A binder for this site had to satisfy mixed chemistry on a surface made mostly of strands. Nonpolar and aromatic side chains that favor burial lay close to charged and polar groups, which need new partners when they lose their water. The target was a DUF1934 domain-containing protein from Negativicutes, and the starting design was a helical minibinder of 69 residues.

Target sequence: MKNVVVTIIGTQKDEQKEESRIELITLGRCYSKNGVNYILYKDSEISGLEGVTTMLKVYDKQVTLVRTGSVEHKQDFRLGEKSRSAYVTPYGTMQMSIVTNSLEITSDSITGIKDLDISYELEMNGQWQSANTLSISIREESKRGY

Starting design: MTLEEALEEMKEFYKNSSMYKVVEEAIRALKNGEKIAEKILIRLLSYDVVFEEFSQSEIKEIFKYREEN

Modelled complex:
């Protein structure tokens, strides 16, 4: 496993074309096994707070996002396909579907994955919610003179 | 934490996003003794699914309200 800095940028655009954007920068770990690249990070701090651990499984033409902890969610992203999932919390469950409109994966010799860019349509409980993007950038955790 | 308190926290964090309007509508409904529309509650939850920004307390209050109303 390598220690990495994970930058996550997400956007959500509703039917009125109003956009929301979030940027998260966090520490994570990456490794490769059997031709699959894994990126692991925690959404909340370990210091006495229970949180969600996120794992990205990056295949040649698919990304699988797995969240575990206080939320359970497994979502496949395959170009041009509708994929169903459930977003499970202790307080309730939301049925989800996504349609992946684009999926771009950039490799790196050190981290396995350098960049991941996904655009998709989100549907919850049978109702279209938004057009979304997810951009994930990975760099090795080290000082390089900046 | 009450639902109104959770929504007021969300309002402060989202002043510069489309979510602000969704949170404002939810607060307006509560303060007027009205029910928050189901589509507003689903839109709030979609934000957590996409961005993972809500605390567990905030998620809890939204689901609780939805179930009770």
């Amino acid at each position: 496993m390598k220690n990495v800095v994970v930058t996550i940028i997400g956007t959500q655009k509703d039917e009125q074309k109003e956009e929301s954007r979030i940027e998260l920068i966090t520490l994570g770990r990456c490794y490769s096994k059997n031709g699959v690249n894994y990126i692991l990070y925690k959404d909340s701090e370990i210091s006495g707070l229970e949180g969600v651990t996120t794992m990205l499984k990056v295949y040649d033409k698919q990304v699988t996002l797995v969240r575990t902890g206080s939320v359970e969610h497994k979502q496949d992203f395959r170009l041009g396909e509708k994929s169903r999932s459930a977003y499970v919390t202790p307080y309730g469950t939301m049925q989800m579907s996504i349609v992946t409109n684009s999926l771009e994966i950039t490799s790196d010799s050190i981290t396995g994955i350098k960049d991941l860019d996904i655009s998709y349509e989100l549907e919850m409980n049978g109702q279209w919610q938004s057009a979304n993007t997810l951009s994930i950038s990975i760099r090795e955790e080290s000082k390089r003179g900046y | 934490m009450t639902l109104e308190e959770a929504l007021e926290e969300m309002k402060e964090f989202y002043k510069n996003s489309s979510m602000y309007k969704v949170v404002e509508e939810a607060i307006r409904a509560l303060k007027n003794g009205e029910k928050i529309a189901e589509k507003i509650l689903i839109r709030l939850l979609s934000y957590d699914v996409v961005f993972e920004e809500f605390s567990q307390s905030e998620i809890k209050e939204i689901f609780k309200y939805r179930e009770e109303n």

All structures and effects on binding were computed, not measured, and reflect a model's judgement of the interface.

In the starting model, the binder's third helix lay across the target's strands, its fourth helix met the region around target Y91, and the beginning of its second helix sat near target S20. Each mutant was made from the best design up to that point, called the working design, and compared with it. Changes always refer to the binder.

## Mutant 1: position 52

E52→N altered the loop after the third helix, where the glutamate formed a salt bridge with target R67 but also lay near the like charge of target D43. The change was predicted to boost binding and was carried forward. N52 hydrogen-bonded to target D43 and touched target V52. Replacing repulsion with a hydrogen bond probably outweighed the lost salt bridge.

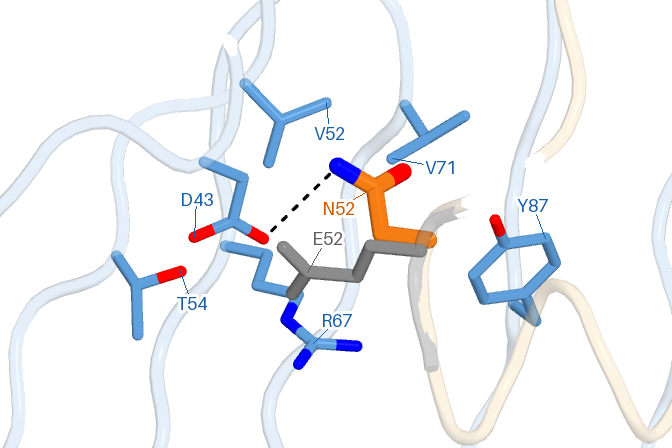
E52→N near target D43, V52 and R67, with the old side chain in gray, the new one in orange and target residues in blue. Each close-up shows one of several predicted models, with close polar atoms joined by dashes; a bond that most other predictions lack is treated as absent in the text.

## Mutant 2: position 43

R43→Y replaced a third-helix arginine that made a salt bridge with target E15 and a hydrogen bond with target Q129. Computed binding went down sharply, and the mutant was dropped. The model could not place it reliably, so its contacts were unknown. A neutral ring was probably a poor substitute for a positive charge beside an acidic patch.

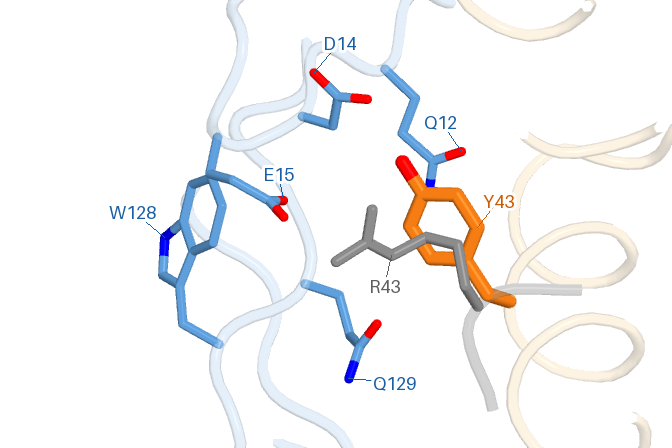
R43→Y, overlaid on the working design's pose, near target D14, E15 and Q129.

## Mutant 3: position 56

In the fourth helix, Q56→E put a charge on a side chain that hydrogen-bonded to target S70 and leaned against target Y91. Predicted binding was essentially unchanged, so Q56 stayed. The glutamate hydrogen-bonded to target Y91 instead, apparently an even exchange of partners.

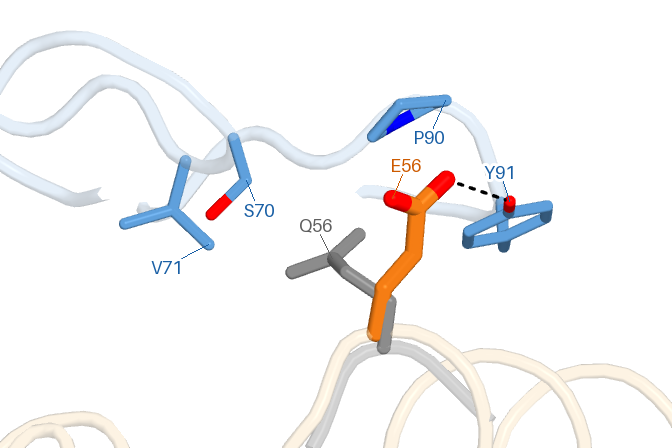
Q56→E beside target S70 and Y91.

## Mutant 4: position 38

E38→Q neutralized a third-helix residue that only grazed target N125. The modelled interface held level, and the change was not adopted. Q38 found no lasting partner, which suggested that the position was too peripheral for its charge to matter much.

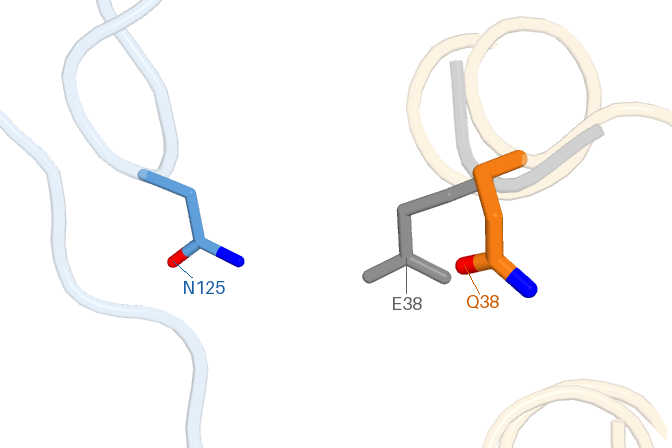
E38→Q near target N125.

## Mutant 5: position 47

Y47→V exchanged a third-helix ring resting against target Q12 for a short, branched side chain. This brought a predicted loss and was set aside. The mutant's position on the target was uncertain. Valine may have lacked the reach to cover the strand, and it also favors helices only weakly.

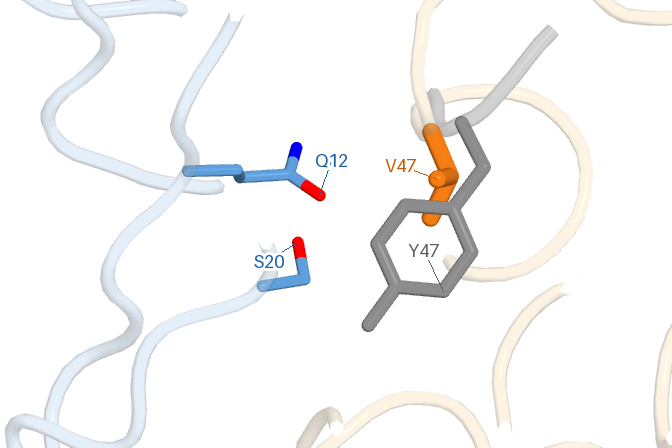
Y47→V near target Q12 and S20.

## Mutant 6: position 59

I59→G removed a fourth-helix side chain that lay against target T89. The modelled interface deteriorated severely, and the isoleucine was retained. No dependable binding arrangement emerged. Glycine offers no side-chain packing and makes a helix more flexible, either of which could have contributed.

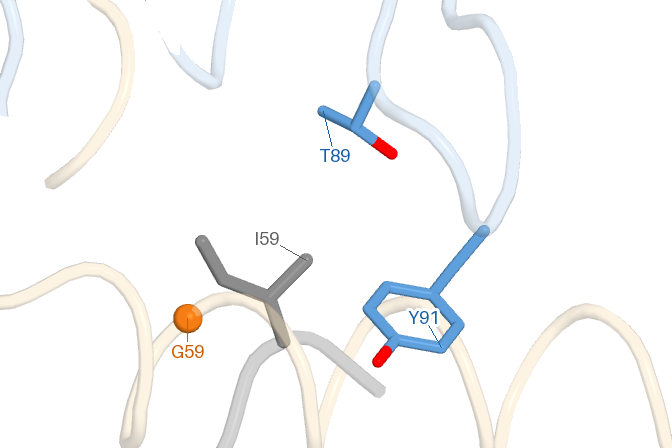
I59→G near target T89 and Y91.

## Mutant 7: position 59

I59→F put an aromatic ring in place of the same isoleucine next to target T89. It was predicted to diminish binding, though less than glycine had, and was discarded. The docking was again doubtful. Together, the two substitutions suggested that this spot needed a nonpolar group of about isoleucine's size and shape.

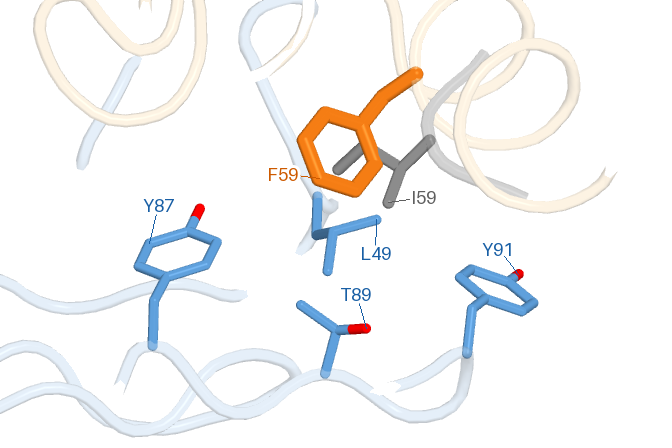
I59→F near target L49, Y87, T89 and Y91.

## Mutant 8: position 60

K60→R swapped one long, positive side chain for another where the fourth helix met target Y91. Computed binding hardly moved, and the working design kept its lysine. Arginine lay against the same ring, so either residue seemed able to supply the contact.

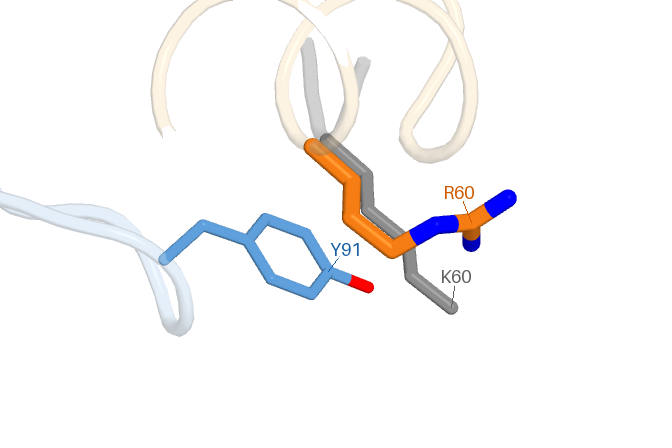
K60→R beside target Y91.

## Mutant 9: position 19

M19→I changed a second-helix residue that made only glancing contact with target S20. The result was a predicted gain, and the mutant became the working design. Isoleucine's own contact was just as faint and did not explain the result. Nearby, binder S18 gained a hydrogen bond to the backbone of target S20, and binder Y47 moved from target Q12 to S20, so the benefit may have been indirect.

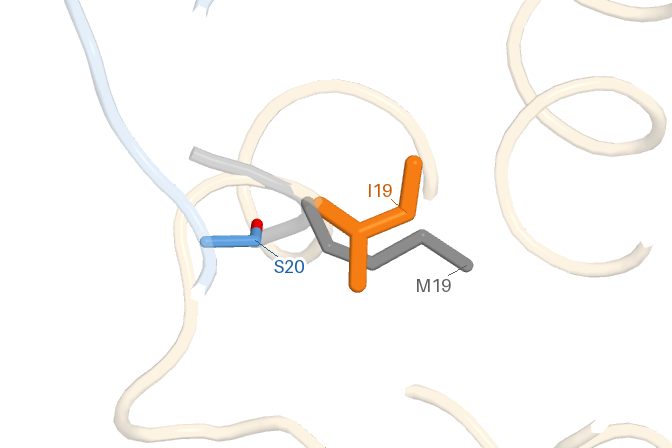
M19→I near target S20.

## Mutant 10: positions 19, 45 and 51

I19→L, L45→F and F51→Q were made together. I19 brushed target S20, while in the third helix L45 touched target M94 and F51 covered target G10, T11, Q12, S20, R21 and I22. The combination caused a large predicted loss and was rejected.

The model settled on no trustworthy complex. Losing F51 was a plausible cause, since a glycine leaves room on a strand for a flat ring that glutamine would fill poorly, but no mutant tested that change alone.

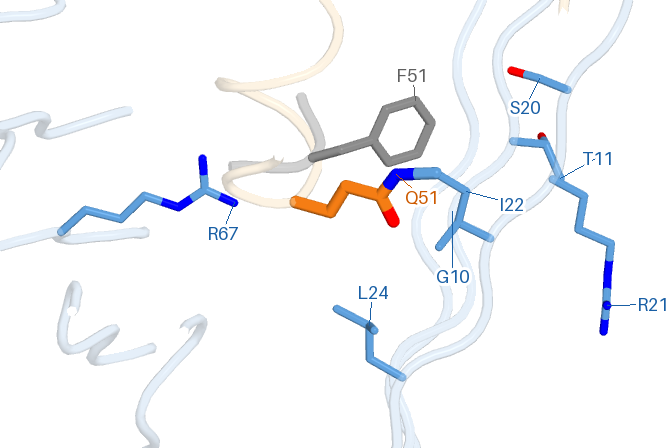
F51→Q near target G10, T11, S20, R21 and I22.

## Mutant 11: position 48

D48→Q lengthened and neutralized a third-helix residue that touched target Y87 and hydrogen-bonded to it. The modelled interface improved, and the change joined the working design. Q48 kept both interactions, while binder N52 gained contacts with target R67 and Y87, and the backbone of binder S46 hydrogen-bonded to target Q12. A neutral amide may have been easier to bury beside the ring than a carboxylate.

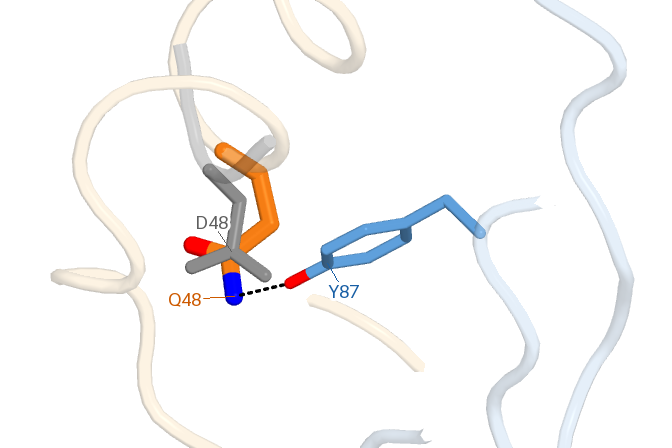
D48→Q beside target Y87.

## Mutant 12: position 47

Y47→A cut the tyrosine, now resting on target S20, down to a methyl group. Computed binding fell, so Y47 remained. Alanine scarcely reached target Q12, and binder S17 lost its hydrogen bond to target S20. Because alanine suits helices well, missing surface coverage was the likelier explanation, and it fitted the valine result too.

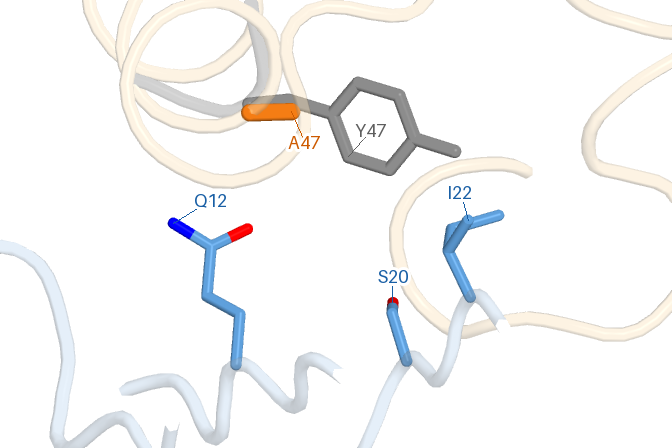
Y47→A near target Q12, S20 and I22.

## Mutant 13: positions 18, 45 and 47

This mutant combined S18→K, L45→F and Y47→E. In the loop before the second helix, S18 touched target E18 and E19 and hydrogen-bonded to target S20. L45 lay against target M94, and Y47 against target S20. The set was predicted to diminish binding greatly and was abandoned.

K18 made only marginal contact with target E19 and no salt bridge. F45 still met target M94, and E47 hydrogen-bonded to target Q12 and S20, but binder S17 and S46 lost hydrogen bonds. The new polar contacts apparently did not compensate, although no single change could be blamed.

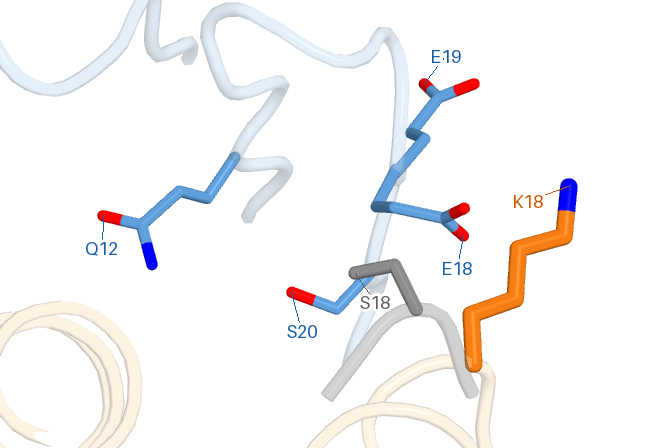
S18→K near target E18, E19 and S20.

## Mutant 14: position 48

Q48→W placed a bulky ring system where glutamine hydrogen-bonded to target Y87. Computed binding dropped steeply, and glutamine was kept. W48 touched target L49, V71, Y87, T89 and M94, but the hydrogen bond disappeared, as did contacts from binder S46 to target Q12 and from binder N52 to target R67. Despite its wider contact, tryptophan probably disturbed the seating of the helix.

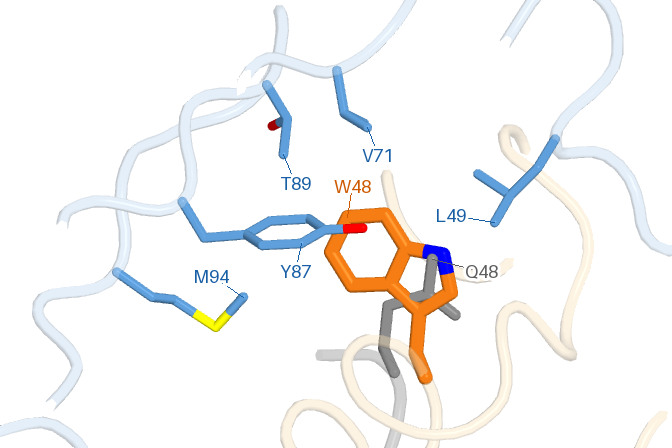
Q48→W among target L49, V71, Y87, T89 and M94.

## Mutant 15: positions 18, 56 and 66

S18→G, Q56→D and R66→L came as a set. S18 contacted target E18, E19 and S20. In the fourth helix, Q56 hydrogen-bonded to target S70 and touched target Y91, while R66 lay against target M94. Computed binding went up, and all three changes were carried forward.

G18 made a backbone-to-backbone hydrogen bond with target E19, and the backbones of binder G18 and I19 bonded to target S20. D56 touched target L49 and hydrogen-bonded to target Y91, whereas L66 only skimmed target M94. Glycine may have let the loop approach the strand more closely, but the credit belonged to the set.

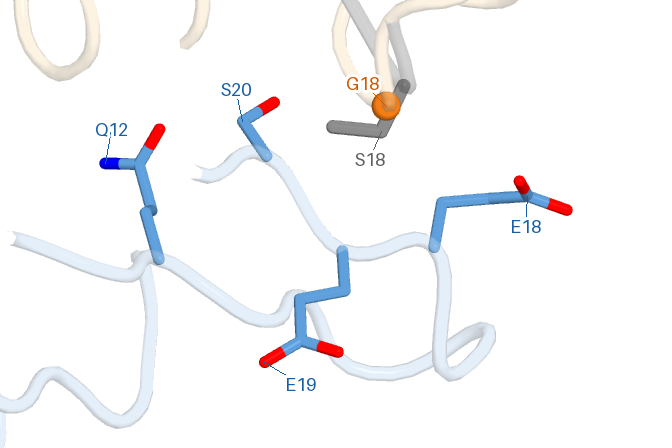
S18→G near target E18, E19 and S20.

## Mutant 16: position 53

E53→V changed a residue in the loop after the third helix. The glutamate touched target I22, hydrogen-bonded to target S47 and paired its backbone with that of target G48. The modelled interface deteriorated, and the change was not kept. V53 held only a backbone hydrogen bond to target S47, and binder N52 lost its contacts with target G48 and L49. A branched, nonpolar residue probably disrupted the fit between the two loops.

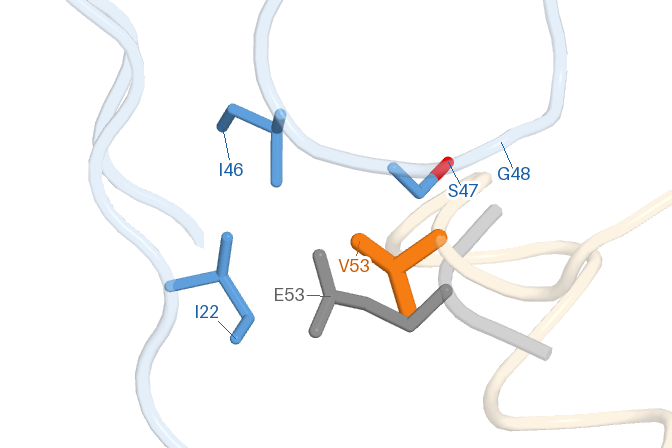
E53→V near target I22, S47 and G48.

## Mutant 17: positions 28, 47 and 67

R28→E in the second helix and E67→K in the fourth accompanied Y47→A. Neither charged residue had a stable target partner, while Y47 rested on target S20. The outcome was a predicted loss, leaving the working design as it was.

E28 stayed out of contact, K67 hydrogen-bonded to the backbone of target Y91, and A47 barely reached target Q12. Since Y47→A had been unfavorable alone, it was the likeliest cause, and the charge reversals did not rescue it.

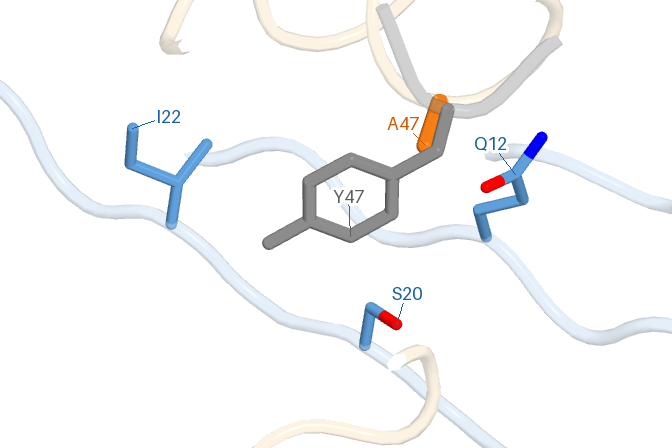
Y47→A near target Q12, S20 and I22.

## Mutant 18: positions 13, 43 and 53

F13→R, R43→K and E53→V were combined. F13, in the first helix, had no regular target contact. R43 formed salt bridges with target D14 and E15 and hydrogen-bonded to target Q129, and E53 engaged target I22, S47 and G48. The mutant was predicted to diminish binding and went no further.

R13 found no partner. K43 kept the salt bridges but lost target Q129, and V53 touched only target I22. E53→V could have accounted for the decline by itself, so the effect of lysine remained unresolved.

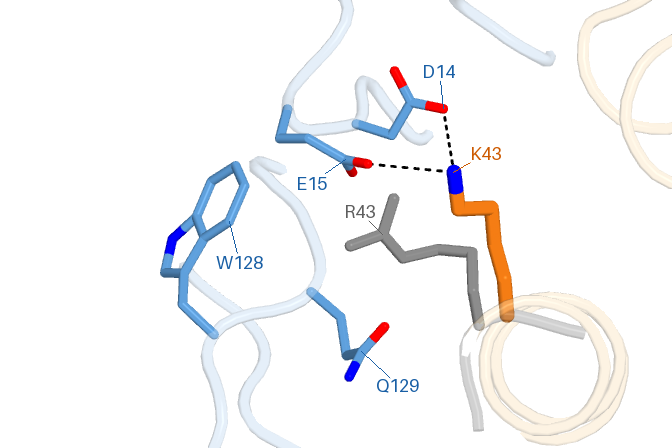
R43→K near target D14, E15 and Q129.

## Mutant 19: position 43

R43→Y was tried on the updated working design, where the arginine engaged target D14, E15 and Q129. Computed binding went down, less steeply than with the earlier R43→Y, and the arginine stayed. Y43 hydrogen-bonded to target Q12 and lay against target D14 and Q129, but the salt bridges were gone. Both tests suggested that ring contacts could not replace charge pairing here.

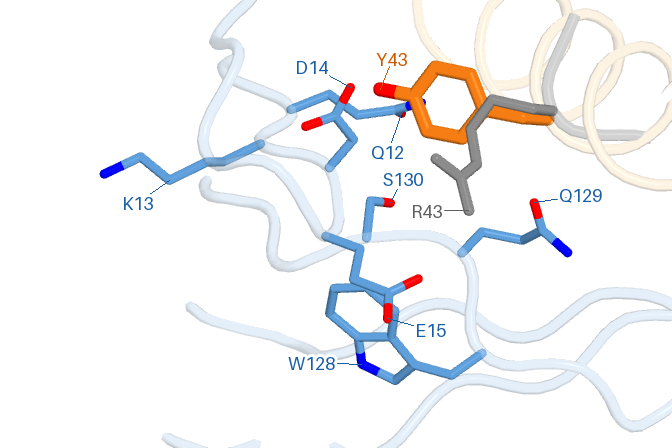
R43→Y near target Q12, D14, E15 and Q129.

## What the predictions favored

The best design overall was mutant 15, which carried S18→G, M19→I, D48→Q, E52→N, Q56→D and R66→L. It showed a large predicted gain in binding over the starting design, with a confidently modelled interface.

Final design: MTLEEALEEMKEFYKNSGIYKVVEEAIRALKNGEKIAEKILIRLLSYQVVFNEFSDSEIKEIFKYLEEN

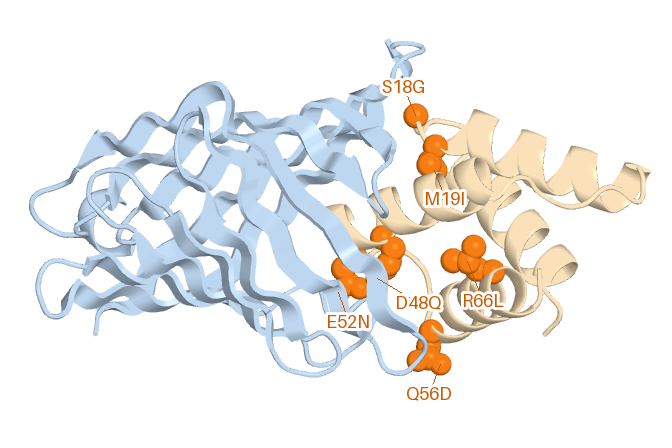
The final complex, with the target in pale blue, the binder in pale orange and side chains that differ from the start as orange spheres.

The modelled interface had a nonpolar center. Binder F51 lay over target G10 and I22, and binder V49 met target Y87, M96 and M124, while binder I42, L45 and F63 surrounded target M94. None of these was varied alone, so the case for them rested mainly on their contacts. Single changes favored a large ring at binder position 47, over target S20, and a medium-sized aliphatic residue at position 59.

Around that center, the predictions favored well-matched polar groups on the binder: arginine at 43 for target D14, E15 and Q129, neutral amides at 48 and 52, and glutamate at 53 against the loop containing target S47 and G48. Glycine at 18 and aspartate at 56 made hydrogen bonds to the target but were supported only as part of a set. Binder positions 38 and 60 tolerated conservative swaps.

The predictions argued against an acid at binder position 52 near target D43, tyrosine at 43, a small residue at 47, tryptophan at 48, valine at 53, and either glycine or phenylalanine at 59.